# Shaping a minibinder for a TfoX N-terminal domain protein

The starting design is a helical, 70-residue minibinder set against a TfoX N-terminal domain-containing protein from Saccharospirillum.

Target sequence: MDKINRSRRIHYLLQFIPEDLTPQVGIYFGEHVVRVEGQLCLVVTLDGDVGIRATDPELEAKLLRTCGRRNWVAHGRVYEQWYLLPGDQALGQAPVTDWVRQSAEGSAALARREEARMRS

Starting binder: QSEEEVRKRFEEGVQDYREIREEFREYLEKHGGNADPTEVELYENLIRDYAEEIIDYIKTPDFQEWLKSQ

Predicted structure:
């Protein structure tokens, strides 16, 4: 998938993340990502697949049932907590919109726990 | 990260940036004064995103170590 269509896709998915989490689009090793409080939660791969970070066991079980063990692989590394949806799915409908929101919320919670740990 | 991995990572970022700039130039050449402002904004944002990735990578310890070894 070309760069402009991947950019359109990540910006489309951004709308399902609560604005109060201040999600930021960026590039990570050539792939479009969203960060919340410095934590990656969403990726659009070079192939146009949507990677969602499983931030808790309940979300992971849902992603695993839908995606199987299709994990995000980038720069020679396997991201085992990240599950890939084919980009040609209906990304603007439940349950995908719920999973995007849940991943962003969970990533913000992880960032806050890490921040609290570093201050102690 | 190995010296070759740092070099490859940087070269890929620069190549991606050059490609999106060339795509934008071709778009503007094709459409002239009839370019869609929404499409222009998408290209400009994309060019900025790739430029920021390069700038951010240059600042990393891995890149700085590689640069010192050259």
């Amino acid at each position: 998938m070309d760069k402009i269509n991947r950019s359109r896709r990540i910006h489309y998915l951004l709308q399902f993340i609560p604005e109060d989490l201040t999600p930021q689009v960026g590039i990570y090793f050539g792939e479009h990502v969203v960060r919340v409080e410095g934590q990656l939660c969403l990726v659009v791969t070079l192939d146009g697949d949507v990677g969602i970070r499983a931030t808790d066991p309940e979300l992971e079980a849902k992603l695993l049932r839908t995606c199987g063990r299709r994990n995000w692989v980038a720069h020679g590394r396997v991201y085992e907590q990240w599950y890939l949806l084919p980009g040609d799915q209906a990304l603007g409908q439940a349950p995908v919109t719920d999973w995007v929101r849940q991943s962003a919320e969970g990533s913000a919670a992880l960032a806050r726990r890490e921040e609290a740990r570093m201050r102690s | 990260q190995s010296e070759e991995e740092v070099r490859k990572r940087f070269e890929e970022g620069v190549q991606d940036y050059r490609e999106i700039r060339e795509e934008f130039r071709e778009y503007l050449e094709k459409h002239g004064g009839n370019a869609d402002p929404t499409e222009v904004e998408l290209y400009e944002n994309l060019i900025r995103d790739y430029a920021e990735e390069i700038i951010d990578y240059i600042k990393t310890p891995d890149f700085q170590e590689w640069l010192k070894s050259q």

On the binder's first helix, Asp16 and Glu19 form salt bridges with target Lys3, and Arg9 rests against target Phe29. On its second, Leu42, Leu46 and Tyr50 cover target Lys3, Ile4, Ser7, Arg8, Ile27 and His32, while Glu53 hydrogen-bonds to the backbone of the target's Phe29–Gly30 loop.

All structures and outcomes here are computed predictions, not laboratory measurements. Each mutant is built from and compared with the best design so far, called the reference.

## R9F/L42H/L46F

True or false: R9F/L42H/L46F strengthens binding? False; predicted binding gets weaker. Binder Arg9, Leu42 and Leu46 ordinarily meet target Phe29, Ile4, Ser7, Arg8 and His32. The mutant cannot be placed reliably, so its contacts offer no explanation.

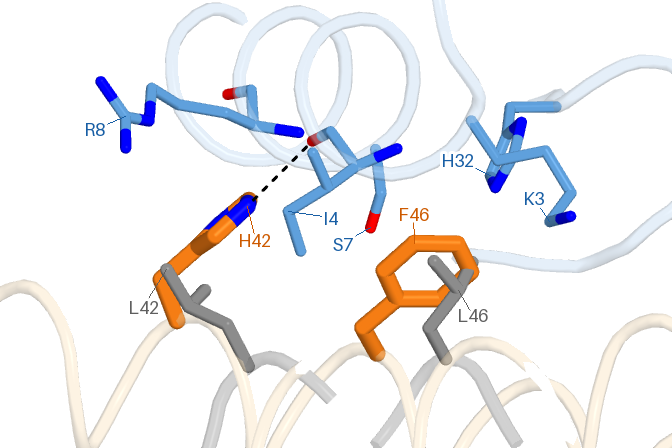
L46F and L42H near target Ile4, Ser7, Arg8 and His32, with old side chains gray, new ones orange and target residues blue. Here and below, any dashes link polar atoms that lie close in one sampled model; the discussion ignores those that don't recur across predictions.

## G13R/E53D

Is G13R/E53D a stronger or weaker binder than the reference? Stronger, as predicted by the model, and it becomes the reference. Binder Arg13 brushes target Phe29, where glycine made no lasting contact. The shorter Asp53 stays against target Ile27 but loses the loop hydrogen bonds, so the contacts do not readily explain the gain.

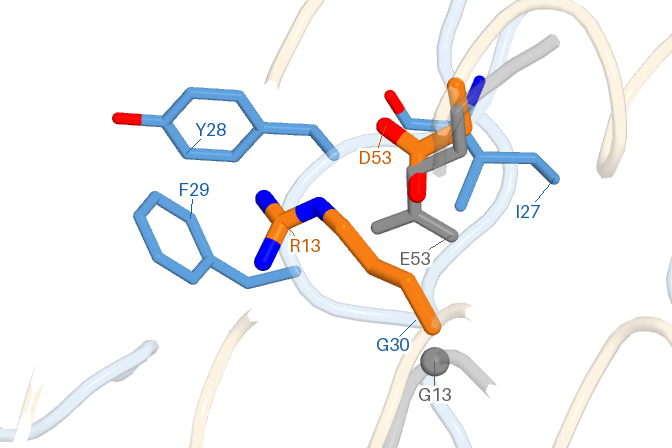
E53D and G13R beside target Ile27, Tyr28, Phe29 and Gly30.

## R9F/Y17H/E44I

Does R9F/Y17H/E44I favour binding or disfavour it? The prediction is favourable, and all three substitutions carry forward. Binder Phe9 keeps arginine's contact with target Phe29 and adds His75, plausibly because a ring suits these aromatic neighbours. Binder Leu46 also picks up target His32. Neither His17 nor Ile44 steadily touches the target, though either could help indirectly.

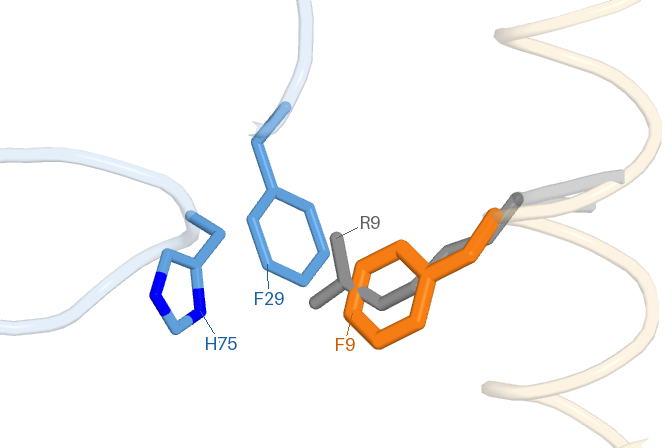
R9F with target Phe29 and His75.

## I20F/L46V

Is it true that I20F/L46V strengthens binding? No; modelled binding is far weaker. Binder Phe20 reaches target Ile4 as well as Lys3, but Asp16 loses its salt bridge to that lysine. Val46 only grazes target Ile4, Ser7 and His32, suggesting that valine is too short to fill leucine's place.

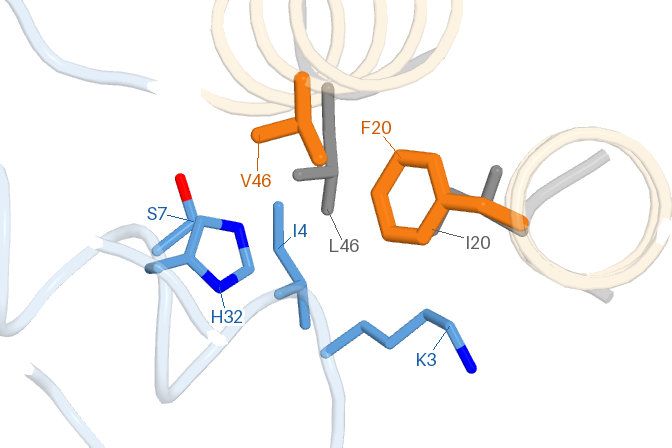
L46V and I20F among target Lys3, Ile4, Ser7 and His32.

## L46F/Y50F

Which better describes L46F/Y50F, stronger or weaker? Far weaker in the prediction, with no dependable placement. In the reference, binder Leu46 and Tyr50 both contact target Lys3 and His32. A ring at 46 may crowd this shared patch, but its effect cannot be separated from losing the tyrosine hydroxyl.

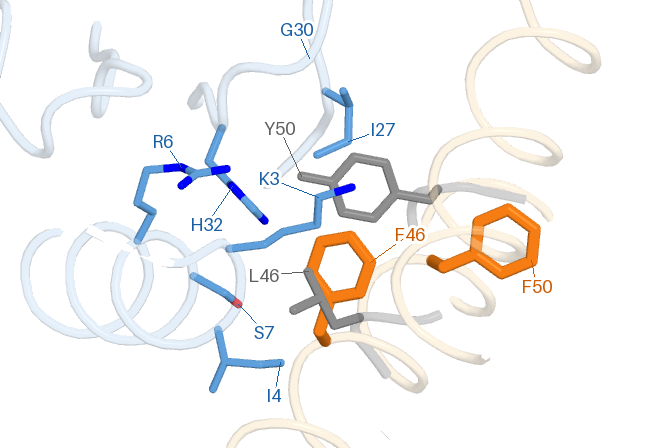
L46F and Y50F near target Lys3, Ser7, Ile27 and His32.

## E19R/I20R/E23Q/L42R

Does E19R/I20R/E23Q/L42R help binding or hinder it? Neither, it seems: computed binding is about the same, and the reference stays. Binder positions 19, 20 and 23 let go of target Lys3, and 42 leaves target Arg8. The new arginines may be repelled by these positive residues. The binder sits differently, and the lost contacts do not explain the tie.

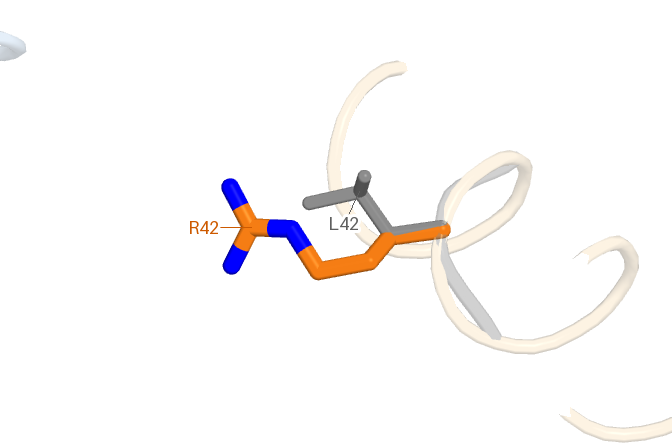
L42R with the old binder laid onto the new pose and no target residue near enough to draw.

## I20V/E23N/E39Q/Y43L

True or false: I20V/E23N/E39Q/Y43L improves binding? False; it is predicted to be far weaker. Gln39 lacks the charge that pairs binder Glu39 with target Arg8, and Leu43 lacks the ring that lay against target Ile4. Positions 20 and 23 previously met target Lys3. Without a trustworthy pose, the cause remains open.

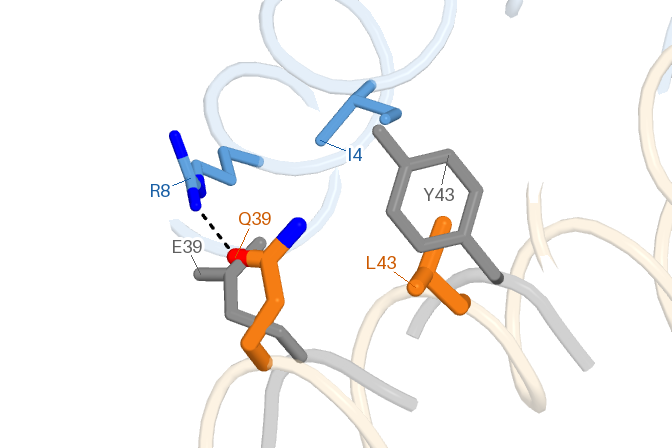
E39Q and Y43L beside target Ile4 and Arg8.

## E23R/L46V

Is E23R/L46V stronger or weaker than the reference? Weaker, as modelled. Binder Arg23 gains a salt bridge to target Asp2, and Asn45 and Asp49 reach target His11. However, Val46 keeps only target Ser7, while binder Phe9 and Asp49 lose target Phe29 and Ile27, respectively. The new contacts apparently cannot replace that hydrophobic packing.

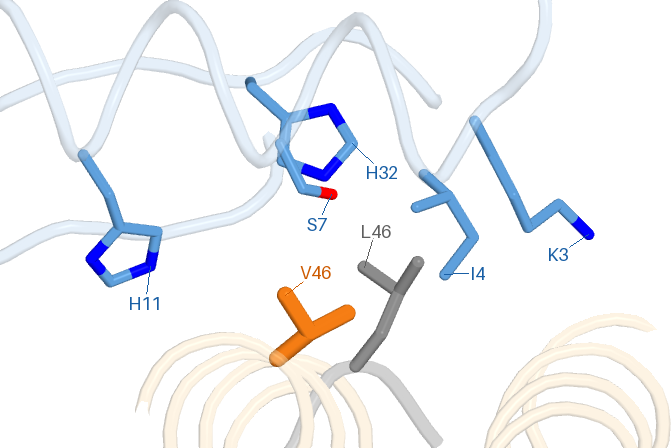
L46V with target Lys3, Ile4, Ser7, His11 and His32.

## I20V/E26K

Does I20V/E26K favour binding or disfavour it? It favours predicted binding and becomes the reference. Binder Val20 touches target Lys3 more lightly than isoleucine did, and position 26 still makes no steady contact. The gain may arise at the target loop: binder Arg13 now meets Gly30, while binder Asp53 contacts Tyr28 and hydrogen-bonds to the Phe29 backbone.

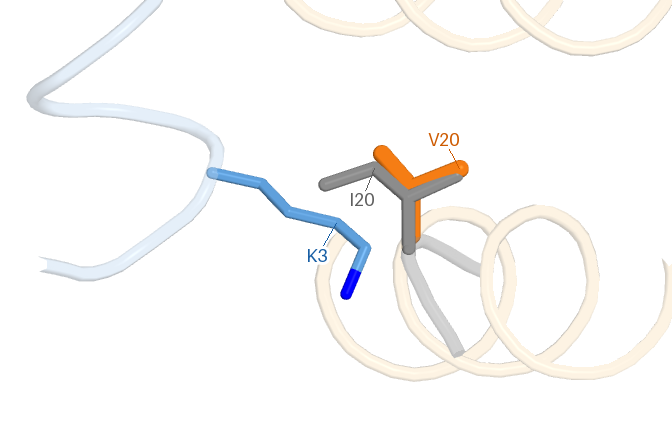
I20V beside target Lys3.

## L42S/L46I

Is it true that L42S/L46I tightens binding? No; computed binding is far weaker. The small binder Ser42 scarcely reaches target Arg8, and Ile46 keeps target Ile4 and Ser7 but loses Lys3 and His32. The binder shifts, and its Phe9 and Arg13 lose the target loop. Since isoleucine matches leucine in size, branching may matter at 46.

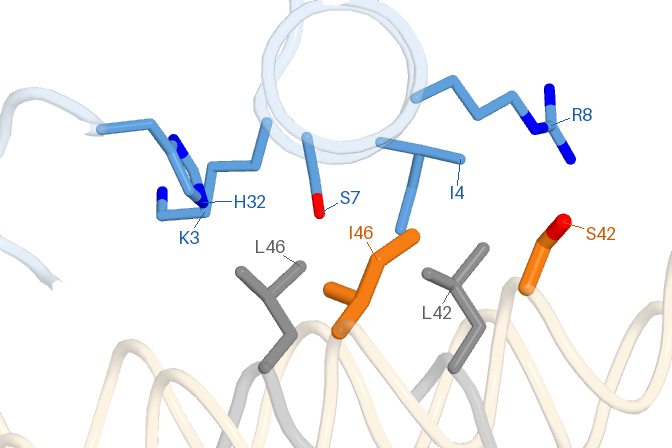
L46I and L42S near target Lys3, Ile4, Ser7, Arg8 and His32.

## D16Y/Y50G

Is D16Y/Y50G a stronger binder or a weaker one? A far weaker one is predicted, and its position is uncertain. Tyr16 cannot reproduce binder Asp16's salt bridge to target Lys3, and Gly50 has no side chain to lay against target Lys3 and Ile27. Either loss could be responsible.

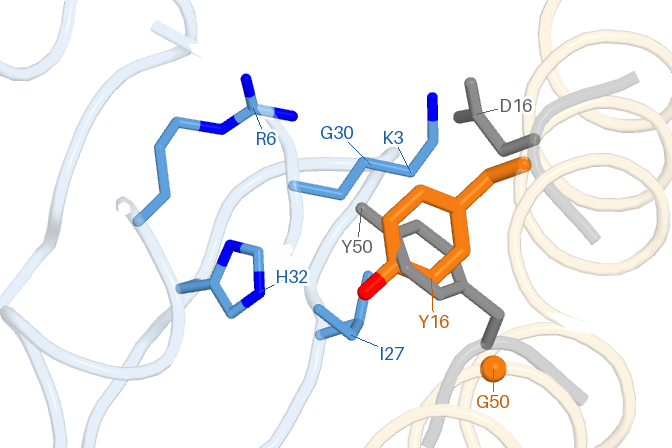
D16Y and Y50G laid onto the earlier design's pose, near target Lys3, Ile27 and His32.

## D49E/Y50M

Does D49E/Y50M help or hinder? It hinders modelled binding. The longer binder Glu49 hydrogen-bonds to target His11 and rests on Val25, which aspartate only skimmed. Met50 keeps target Lys3 but loses Ile27, and binder Phe9 and Arg13 release the target loop. Those losses seem to outweigh the new bond.

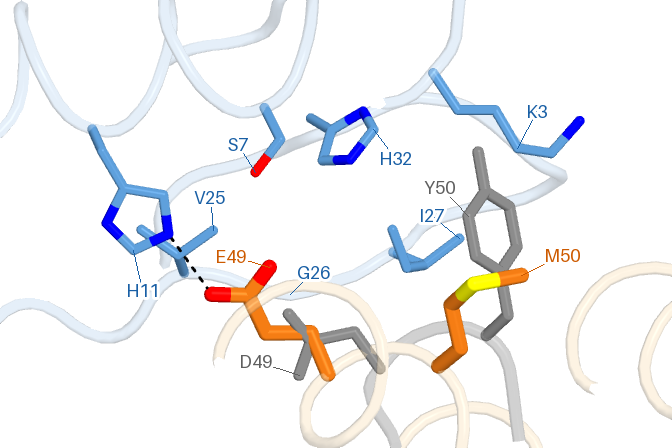
D49E and Y50M with target Lys3, His11, Val25 and Ile27.

## D16S/E19D

True or false: D16S/E19D strengthens binding? False; expected binding falls sharply. Both salt bridges to target Lys3 give way to glancing contacts, probably because Ser16 lacks charge and Asp19 lacks reach. Binder Arg13 also loses the target loop, and Leu46 loses target Ser7.

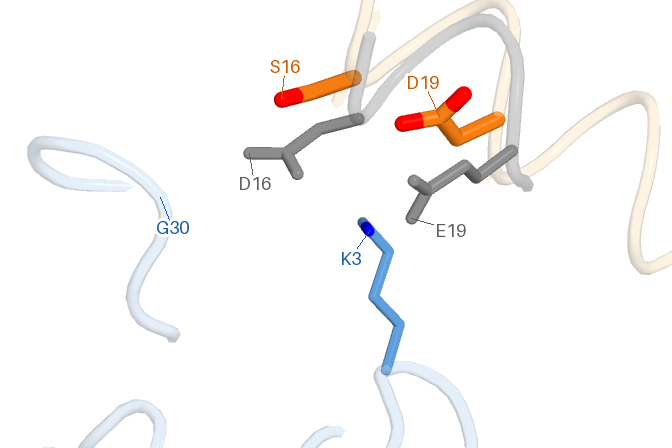
D16S and E19D with target Lys3 and Gly30.

## D16I/Y50W/D53G

Which describes D16I/Y50W/D53G, stronger or weaker? Far weaker, by prediction. The substitutions remove an acid paired with target Lys3, enlarge the ring against target Ile27, and delete the side chain that engages the target loop. No reliable pose emerges to distinguish these effects.

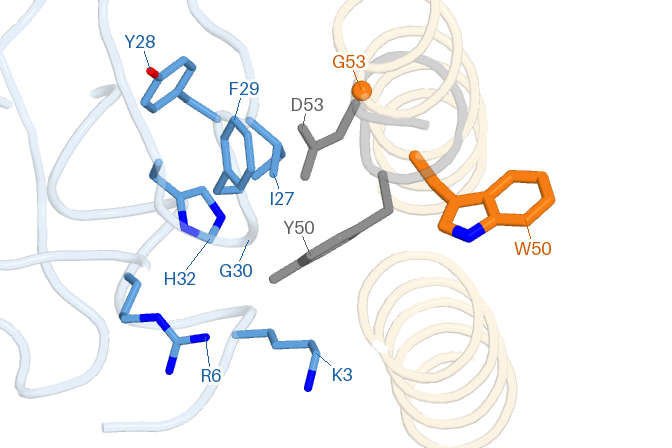
D53G and Y50W laid onto the earlier design's pose, near target Lys3, Ile27, Phe29 and Gly30.

## E39D/L46Y

Does E39D/L46Y favour binding or disfavour it? It strongly disfavours predicted binding. Binder Asp39 may be too short to pair with target Arg8, and Tyr46 too bulky for leucine's place among target Lys3, Ile4, Ser7 and His32. Both ideas are tentative, because the model cannot settle on a placement.

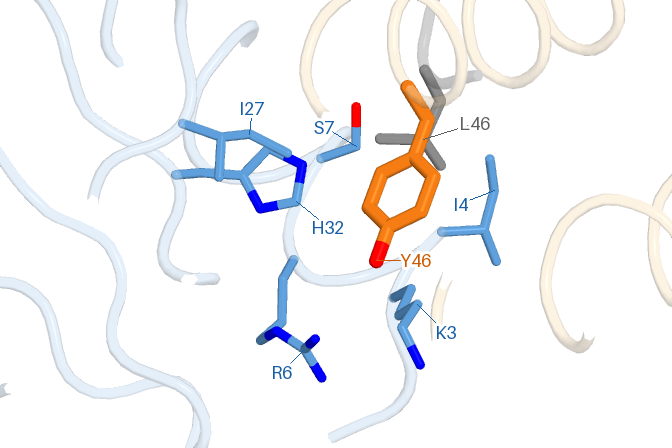
L46Y among target Lys3, Ile4, Ser7 and His32.

## H31N/L42Y/D56N/W66Y

Is it true that H31N/L42Y/D56N/W66Y strengthens binding? Yes; predicted binding improves, and all four substitutions are kept. Where binder Leu42 met only target Arg8, Tyr42 also lies against His11 and hydrogen-bonds to Ser7. Binder Tyr50 gains a hydrogen bond to target His32 and Asp53 meets target Phe29, although binder Arg13, Tyr43 and Leu46 lose some packing. Tyr42 is the likeliest contributor, since the other substitutions make no steady target contact, but it is not tested alone.

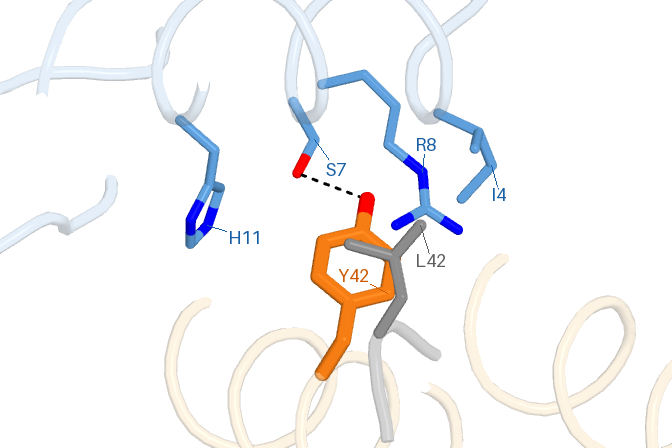
L42Y beside target Ile4, Ser7, Arg8 and His11.

## What this target wants

The best design carries R9F/G13R/Y17H/I20V/E26K/H31N/L42Y/E44I/E53D/D56N/W66Y. It is predicted to bind far better than the start, with a confidently modelled interface.

Final binder: QSEEEVRKFFEERVQDHREVREEFRKYLEKNGGNADPTEVEYYINLIRDYAEDIINYIKTPDFQEYLKSQ

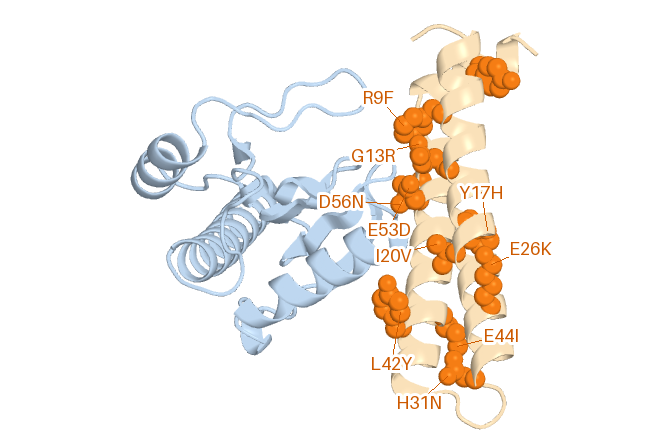
The final complex, with the target pale blue, the binder pale orange and side chains that differ from the start as orange spheres.

The predictions favour acids facing the target's positive helix: binder Asp16 and Glu19 at Lys3, and binder Glu39 at Arg8. In the centre they favour binder Leu46 against target Ser7, and Tyr50 against target Lys3, Ile27 and His32. Every mutant replacing either residue fares worse, although each also carries another substitution. Nearby, a ring with a hydroxyl appears to suit binder position 42, and a small hydrophobic side chain suffices at 20.

At the target's Phe29–Gly30 loop, the favoured binder surrounds the phenylalanine with Phe9, Tyr57 and Thr60, lays Arg13 against the glycine, and hydrogen-bonds to the backbone through Asp53.

The predictions argue against reshaping binder positions 46 and 50, shortening or neutralizing the salt-bridging acids, and reaching target His11 at the cost of contact with the loop.